Side-chain requirements of a minibinder for a DUF4398 domain-containing protein

The target, a DUF4398 domain-containing protein from Candidatus Rokubacteria bacterium, has the sequence MNRLTALGLVLVFAGGCTSAQGWPFVGPSAPPALLARADRLVEQGSYEAAVAAYDEFLARHVDDGAVPRARMSRGAAAAVVAARAELAKLKQESAKLNQEIARLNEELVKREADLTKVREDLERLKQIDLLLEKRGKK

The starting design, a minibinder of 63 residues, has the sequence QAKEQAKEFEKLIKEIEEVAEDIIEQAKKNGPKNLKVQIKQGEILIKLGELYIKMSNAFAKSS

In silico complex, binder last:
Amino acid sequence: MNRLTALGLVLVFAGGCTSAQGWPFVGPSAPPALLARADRLVEQGSYEAAVAAYDEFLARHVDDGAVPRARMSRGAAAAVVAARAELAKLKQESAKLNQEIARLNEELVKREADLTKVREDLERLKQIDLLLEKRGKK
Amino acid sequence: QAKEQAKEFEKLIKEIEEVAEDIIEQAKKNGPKNLKVQIKQGEILIKLGELYIKMSNAFAKSS
């Protein structure tokens, strides 16, 4: 068995459908498999992978009756991805700002202490000046 | 499917509200002692508001 088998393999390679021959072809149900996988990825919380799977379905099955629903589902999943990214960015900006607030508060405490010391030193100098005037020194 | 996406939008809405509340509390607690910080807090709150509206609309569509 052998030369005829080799000819069959060549035709299969030339046809580009080798994996399709291995399936019991359930014609109309094969395109929904990509869509079902995308839907499962949404259910699993894998929204980035779901968007990619929806995009693959839409690219390969342009005229499928499920295209409008797939676009809607893709849009919703993409909205989750975009919202998570934006929210993470805003959380990071808020955290950075909280660190700046803490730094500024520490600086404020230090400057208040410095001002208190300067005020005390000036009062001490004022008392020395009054004593020197009292004694007639200049 | 759509029900699961609606739940995720609702979760995001609640998370946005929590972040906004934290920023507002920080602003009240530390007061207006630094105008640059106060402006930046306001900018973040505006962006959170825009995201909140987007998620509310998405939730309404998926519900």

The site is helical. It runs from target V42 and Y47, across the small nonpolar side chains of A76, V80 and A83, and along L87, L90, L97 and I101, with charged residues such as R84 and K91 beside them. The binder lays two helices, joined by a loop, against this surface. All structures and binding effects described here are inferred by computation, not observed in experiments. Each trial mutates the incumbent, the best design so far, and is compared with it.

Trial 1 changes L to M at position 48 and L to N at position 51, in the binder's second helix. L48 rests on target L90, and L51 on A83, E86 and L87. Predicted recognition of the target is far poorer than in the incumbent, and no reliable bound structure emerges. Burying a polar amide against A83 and L87 may be costly, but the two mutations cannot be judged separately.

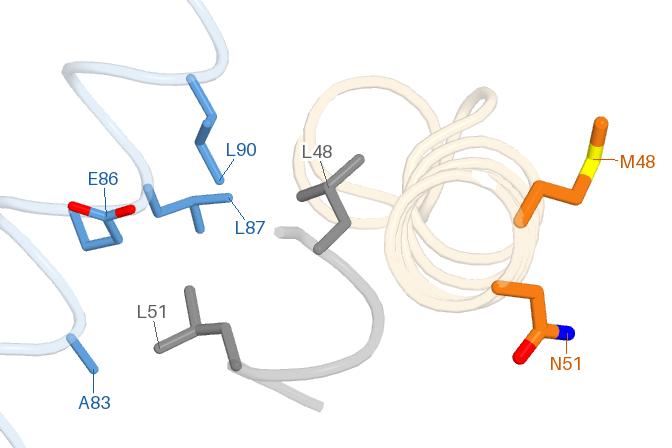
L to M at position 48 and L to N at position 51, overlaid on the earlier pose, with old side chains gray, new ones orange and target A83, E86, L87 and L90 blue. Dashes in these pictures mark polar contacts in a single prediction; the description keeps to bonds found in a majority of the models.

Trial 2 changes Q to N at position 1, where the binder's terminus grazes target D39, V42 and E43. The prediction is for essentially unchanged binding. The shorter amide forms a hydrogen bond to D39, which probably gains little at a site where water competes for it. Q1 stays.

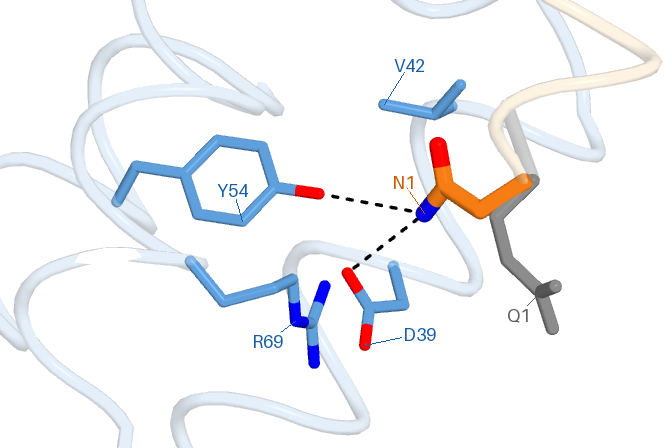
Q to N at position 1 near target D39 and V42, with the old binder overlaid on the new pose.

Trial 3 changes E to M at position 8 and Q to R at position 26, both in the first helix. E8 lies against target Y47 and V80 and forms a salt bridge with R84, while Q26 touches N98 and I101. With these mutations, engagement will likely be severely impaired. M8 keeps the packing but cannot pair with R84, R26 retains only N98, and binder Q5 loses its hydrogen bond to the backbone of target S73. The missing salt bridge is a plausible cause, though neither mutation is isolated.

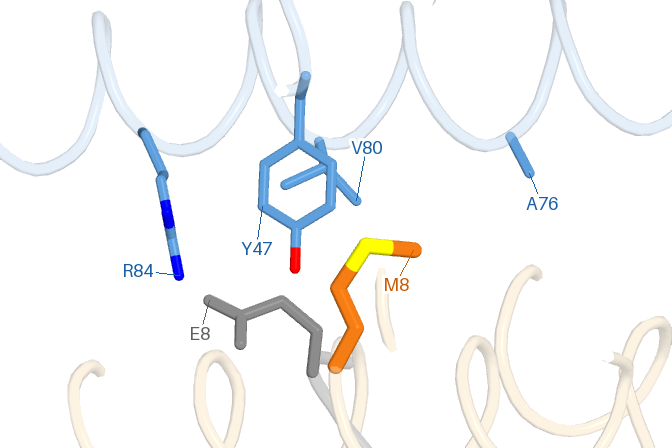
E to M at position 8, with target Y47, V80 and R84.

Trial 4 changes N to I at position 34, a loop residue touching target L104. The predicted result is a large setback, with no dependable placement of the binder. Asparagine tolerates backbone conformations that β-branched isoleucine resists, so the loop's shape may be at issue.

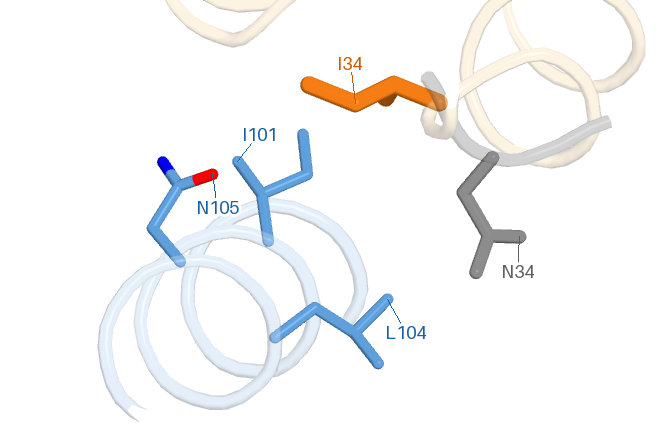
N to I at position 34, overlaid on the earlier pose near target I101, L104 and N105.

Trial 5 changes V to M at position 37, early in the second helix, where valine contacts target I101. Modelled recognition is improved over the incumbent. Methionine reaches L97 and E100 as well as I101, and its longer, flexible side chain probably covers this largely nonpolar patch more fully. The gain comes even though binder Q26 loses contact with I101 and N34 with L104. This variant becomes the incumbent.

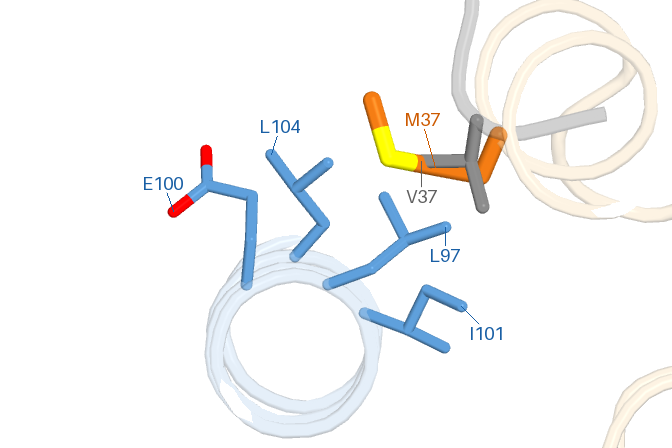
V to M at position 37, with target L97, E100, I101 and L104.

Trial 6 changes S to Q at position 63, the binder's C-terminus, which has no stable contact with the target. The mutation is predicted to do little to binding. Glutamine finds no partner either, and serine is retained.

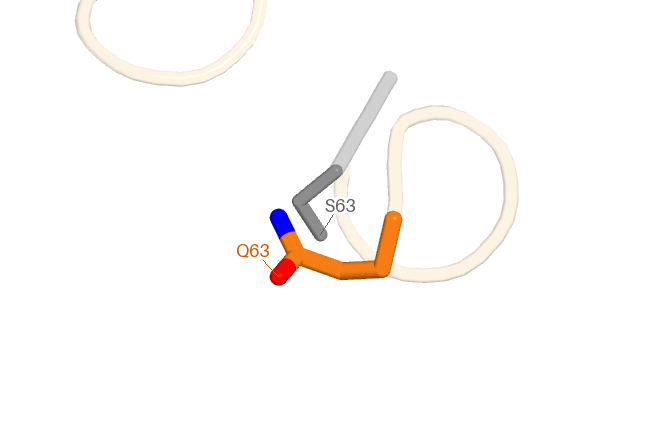
S to Q at position 63, with no target residue close enough to draw.

Trial 7 changes L to I at position 12, where the first helix meets target V80. Engagement will likely be preserved. Isoleucine touches A83 in addition to V80, but the two isomers appear to serve about equally well, and the incumbent stands.

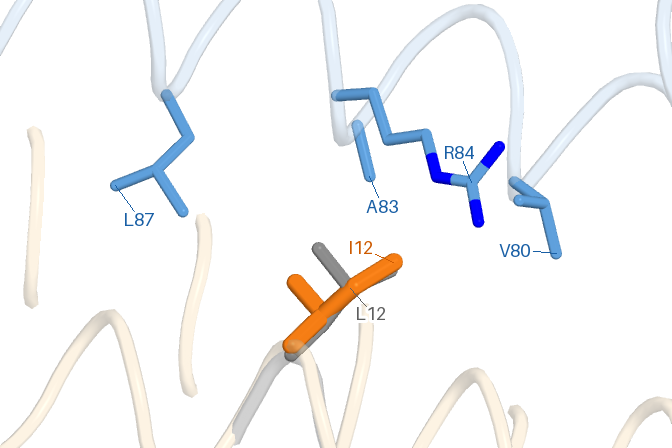
L to I at position 12 near target V80 and A83, with the old binder overlaid on the new pose.

Trial 8 changes Q to N at position 1 and K to L at position 33. Q1 contacts target D39, and K33, in the loop, only brushes N105. The computed outcome is a major setback. N1 hydrogen bonds to D39 and L33 settles against I101 and N105, while binder I44 loses target L90. Since N1 alone was neutral, suspicion falls on L33, whose new contacts may come at the expense of the second helix's seating.

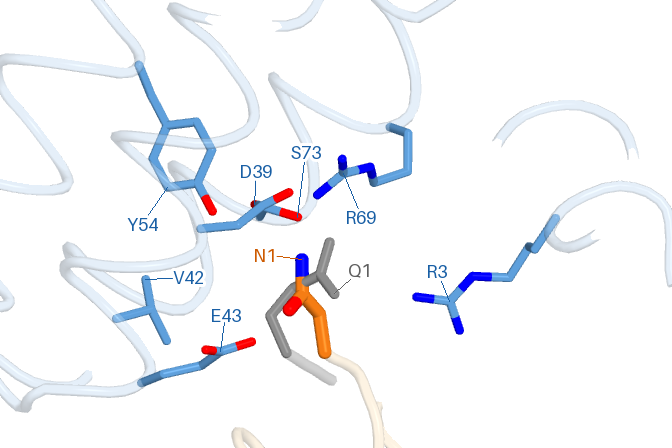
Q to N at position 1, with target D39, V42 and E43.

Trial 9 changes E to K at position 10 and S to Q at position 63. Neither original residue makes lasting contact with the target. Predicted recognition is about equal to that of the incumbent. The new side chains also stay clear of the interface, which probably explains why a charge reversal matters so little. Neither is kept.

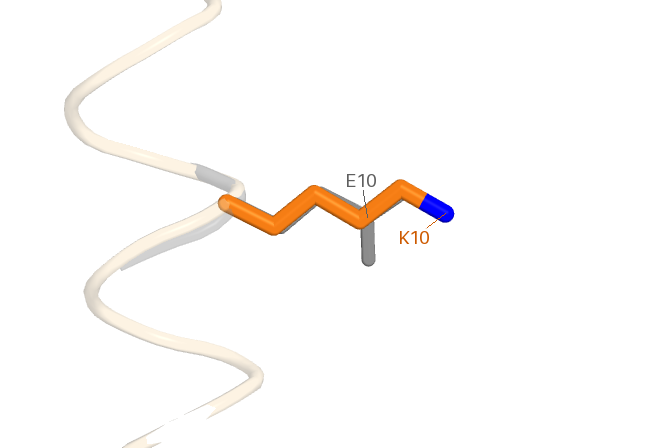
E to K at position 10, with no target residue within drawing range.

Trial 10 changes L to F at position 51, which sits against target A83, E86 and L87. The prediction is for sharply reduced binding. Phenylalanine keeps those neighbours, and binder L12 gains contact with R84 and K47 a salt bridge to E93. However, binder Q5 loses V42, and F9 loses A76 and A79. The ring may be too bulky, displacing the start of the first helix. Together with trial 1, this suggests that position 51 suits a medium aliphatic side chain.

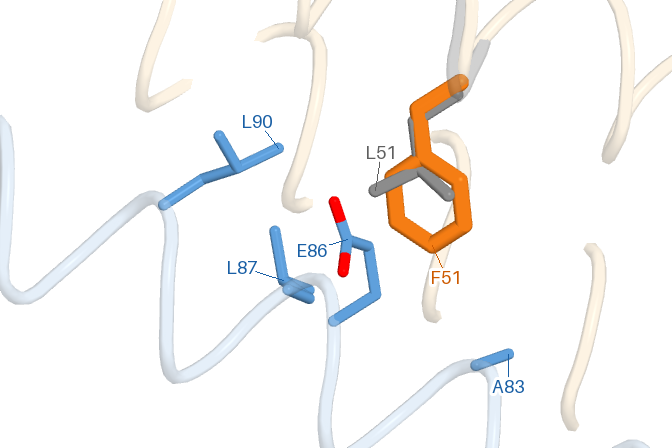
L to F at position 51 near target A83, E86 and L87, with the old binder overlaid on the new pose.

Trial 11 changes Q to F at position 5 and L to I at position 12. Q5 touches target V42 and A76 and hydrogen bonds to the S73 backbone, while L12 touches V80. With this pair, engagement will likely be enhanced. F5 gives up the hydrogen bond but lies among V42, Y47, S73, A76 and A77, where the small alanines plausibly leave room for a ring. I12 contacts V80, A83 and R84, and binder E15 gains a salt bridge to R84. Because I12 alone was neutral, F5 is the likelier source of the gain, although the two may cooperate. Both are carried into the new incumbent.

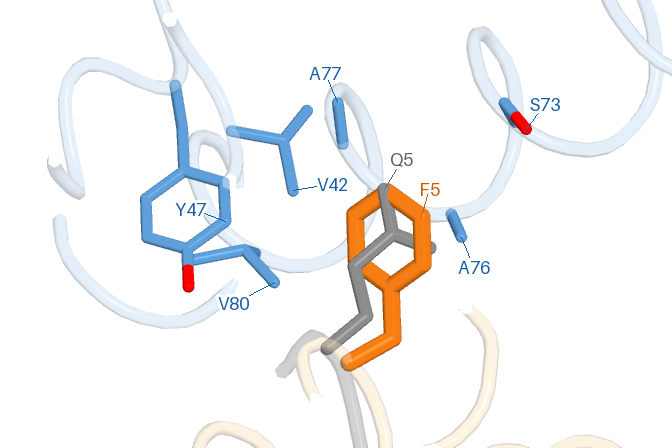
Q to F at position 5, with target V42, Y47, S73, A76 and A77.

Trial 12 changes M to I at position 37, where methionine spans target L97, E100 and I101. The change is computed to be neutral. Isoleucine keeps E100 and I101, and binder Q26 regains I101, while both position 37 and binder Q41 lose L97. A nonpolar side chain larger than valine may therefore matter more than methionine specifically. M37 remains.

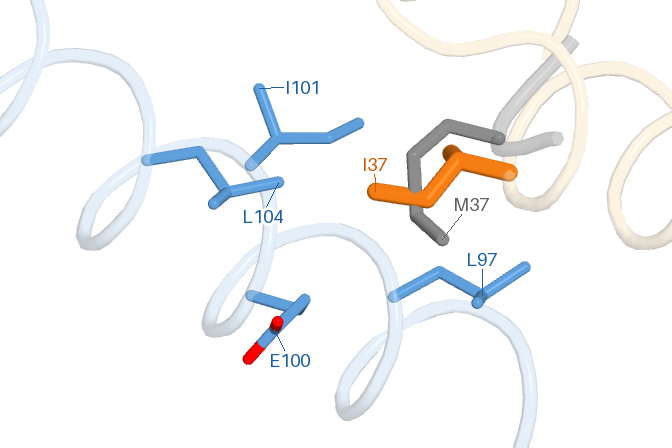
M to I at position 37, with target L97, E100 and I101.

Trial 13 changes E to A at position 4, which only skims target V42, E43 and Y47. Modelled recognition matches that of the incumbent. Alanine is just as peripheral, and the distant binder residue N30 picks up I101 without evident benefit. The glutamate seems dispensable, but it stays.

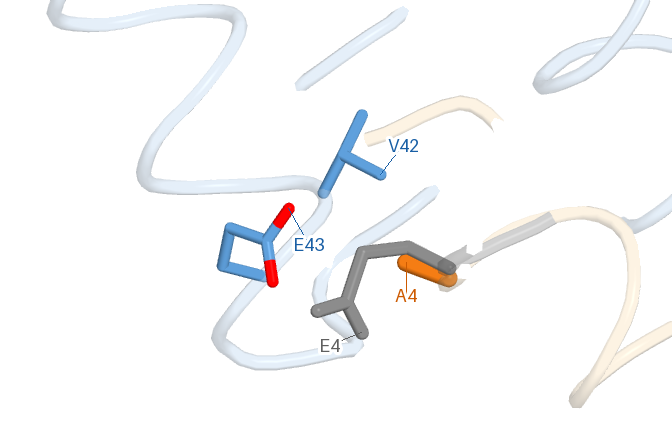
E to A at position 4, with target V42 and E43.

Trial 14 changes K to L at position 33, where the lysine now has no persistent target contact. Binding is predicted to fall steeply, and the complex cannot be modelled with confidence. This supports the suspicion from trial 8. Lost contacts do not explain the effect, so the loop itself may need a polar, solvent-facing residue here.

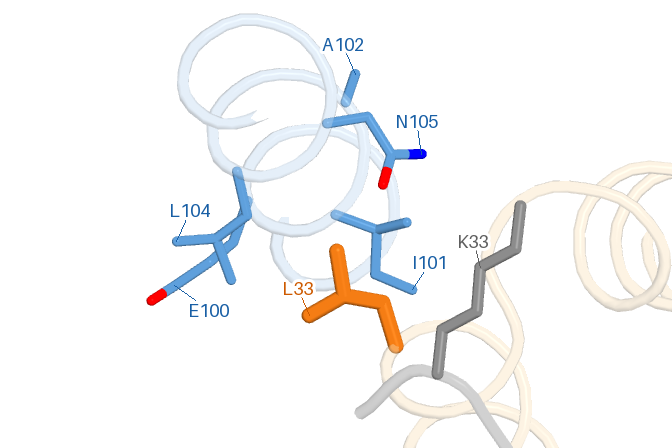
K to L at position 33, overlaid on the earlier pose near target I101, L104 and N105.

Trial 15 changes L to F at position 48 and M to I at position 55, which contact target L90 and A83 respectively. Engagement will likely be impaired. F48 adds L87 and I55 keeps A83, while binder E15 pairs with K91, Q41 reaches I101 and I44 reaches L97. In the first helix, though, F9 loses A76, I12 loses V80 and I16 loses L87. The ring may crowd that helix away, but a contribution from I55 cannot be excluded. Both mutations are discarded.

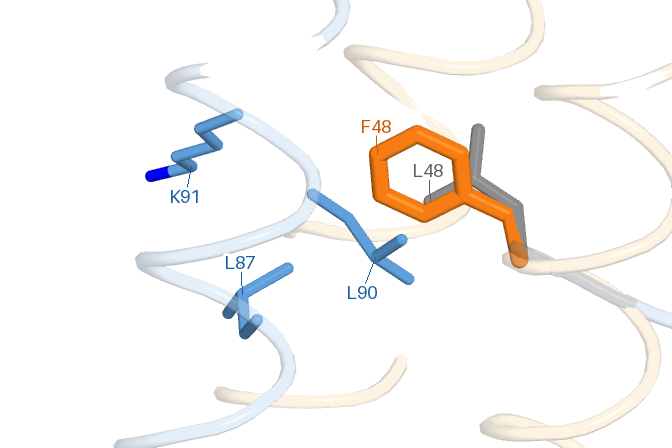
L to F at position 48 near target L87, L90 and K91, with the old binder overlaid on the new pose.

Trial 16 changes Q to N at position 1 and E to A at position 4. Q1 now touches target D39 and V42 and hydrogen bonds to the D39 backbone, while E4 remains marginal. The predicted effect is neutral. N1 hydrogen bonds to D39 and Y54 and keeps V42, and A4 hardly reaches the target. As each was neutral alone, the incumbent's remaining unchanged fits the view that this edge contributes little.

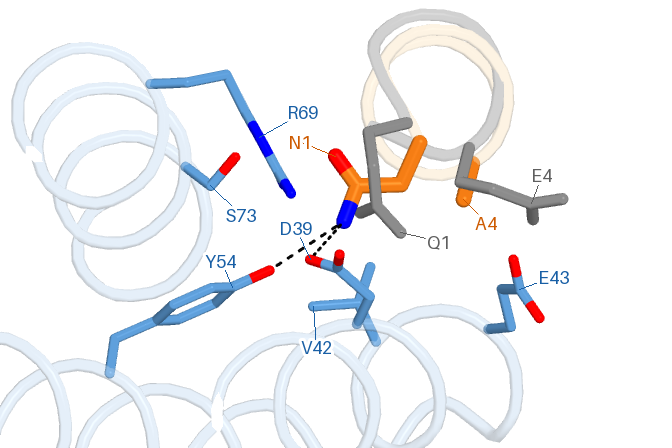
Q to N at position 1 and E to A at position 4, with target D39, V42, E43 and Y54.

Trial 17 changes Q to N at position 1 alone, from the same contacts with target D39 and V42. Predicted recognition is level with the incumbent. N1 again bonds to D39 and Y54, an exchange of exposed hydrogen bonds that apparently brings no net gain. Q1 is kept.

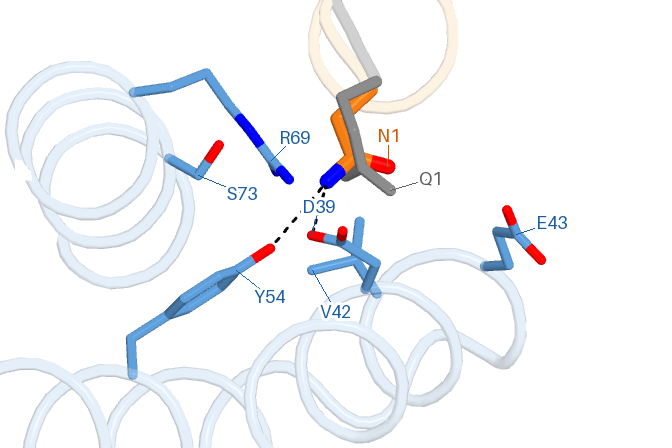
Q to N at position 1, with target D39, V42 and Y54.

Trial 18 changes V to L at position 19, where the first helix rests on target K91. The prediction is for no appreciable change in binding. Leucine extends to L90 as well, and binder E15 forms a salt bridge with K91. These additions do not account for any advantage, and valine stays.

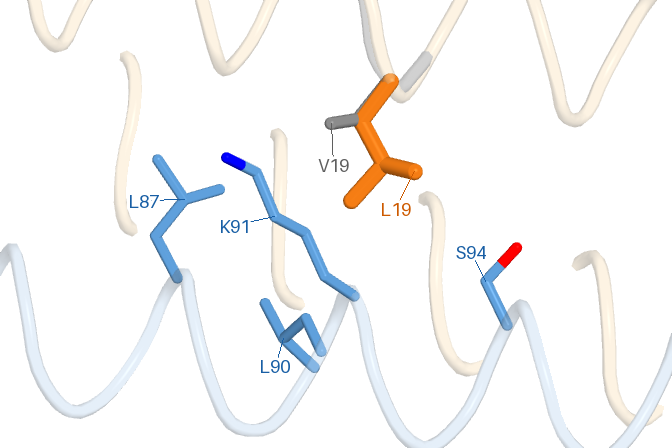
V to L at position 19, with target L90 and K91.

The best design overall is the variant from trial 11, carrying Q to F at position 5, L to I at position 12 and V to M at position 37. Its interface is modelled with confidence, and it is predicted to bind far better than the starting design. Its sequence is QAKEFAKEFEKIIKEIEEVAEDIIEQAKKNGPKNLKMQIKQGEILIKLGELYIKMSNAFAKSS

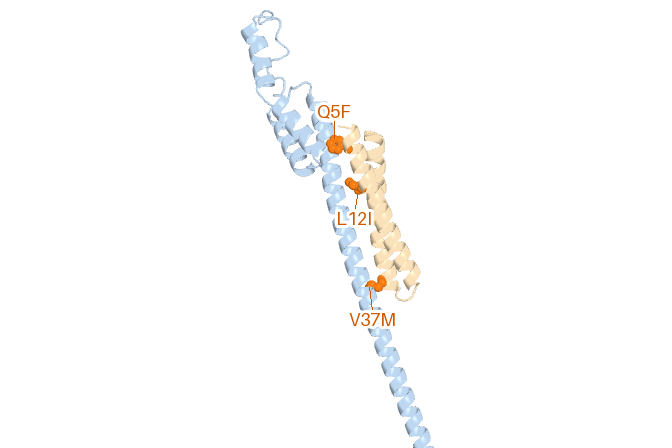
The final complex, with the target pale blue, the binder pale orange and the side chains that differ from the start as orange spheres.

For this target, the predictions favor well-fitted nonpolar packing at both ends of the site. At one end, they favor an aromatic ring at binder position 5, among target V42, Y47, A76 and A77, with F9 nearby and leucine or isoleucine at position 12 on V80. At the other, they favor methionine or isoleucine at position 37 against target I101. Between these, binder I16, I44, L48, L51 and M55 cover the stretch from target A83 to S94, and E8 and E15 pair with target R84. The case for keeping E8 and L48 rests on paired mutations and is less secure.

The predictions disfavor phenylalanine at binder position 51, and possibly asparagine there or a ring at position 48. They also disfavor replacing the polar loop residues K33 and N34 with branched hydrophobic ones. The substitutions tried at positions 1, 4, 10, 19 and 63 make little predicted difference, so an added contact at the periphery is not in itself a reason to expect tighter binding.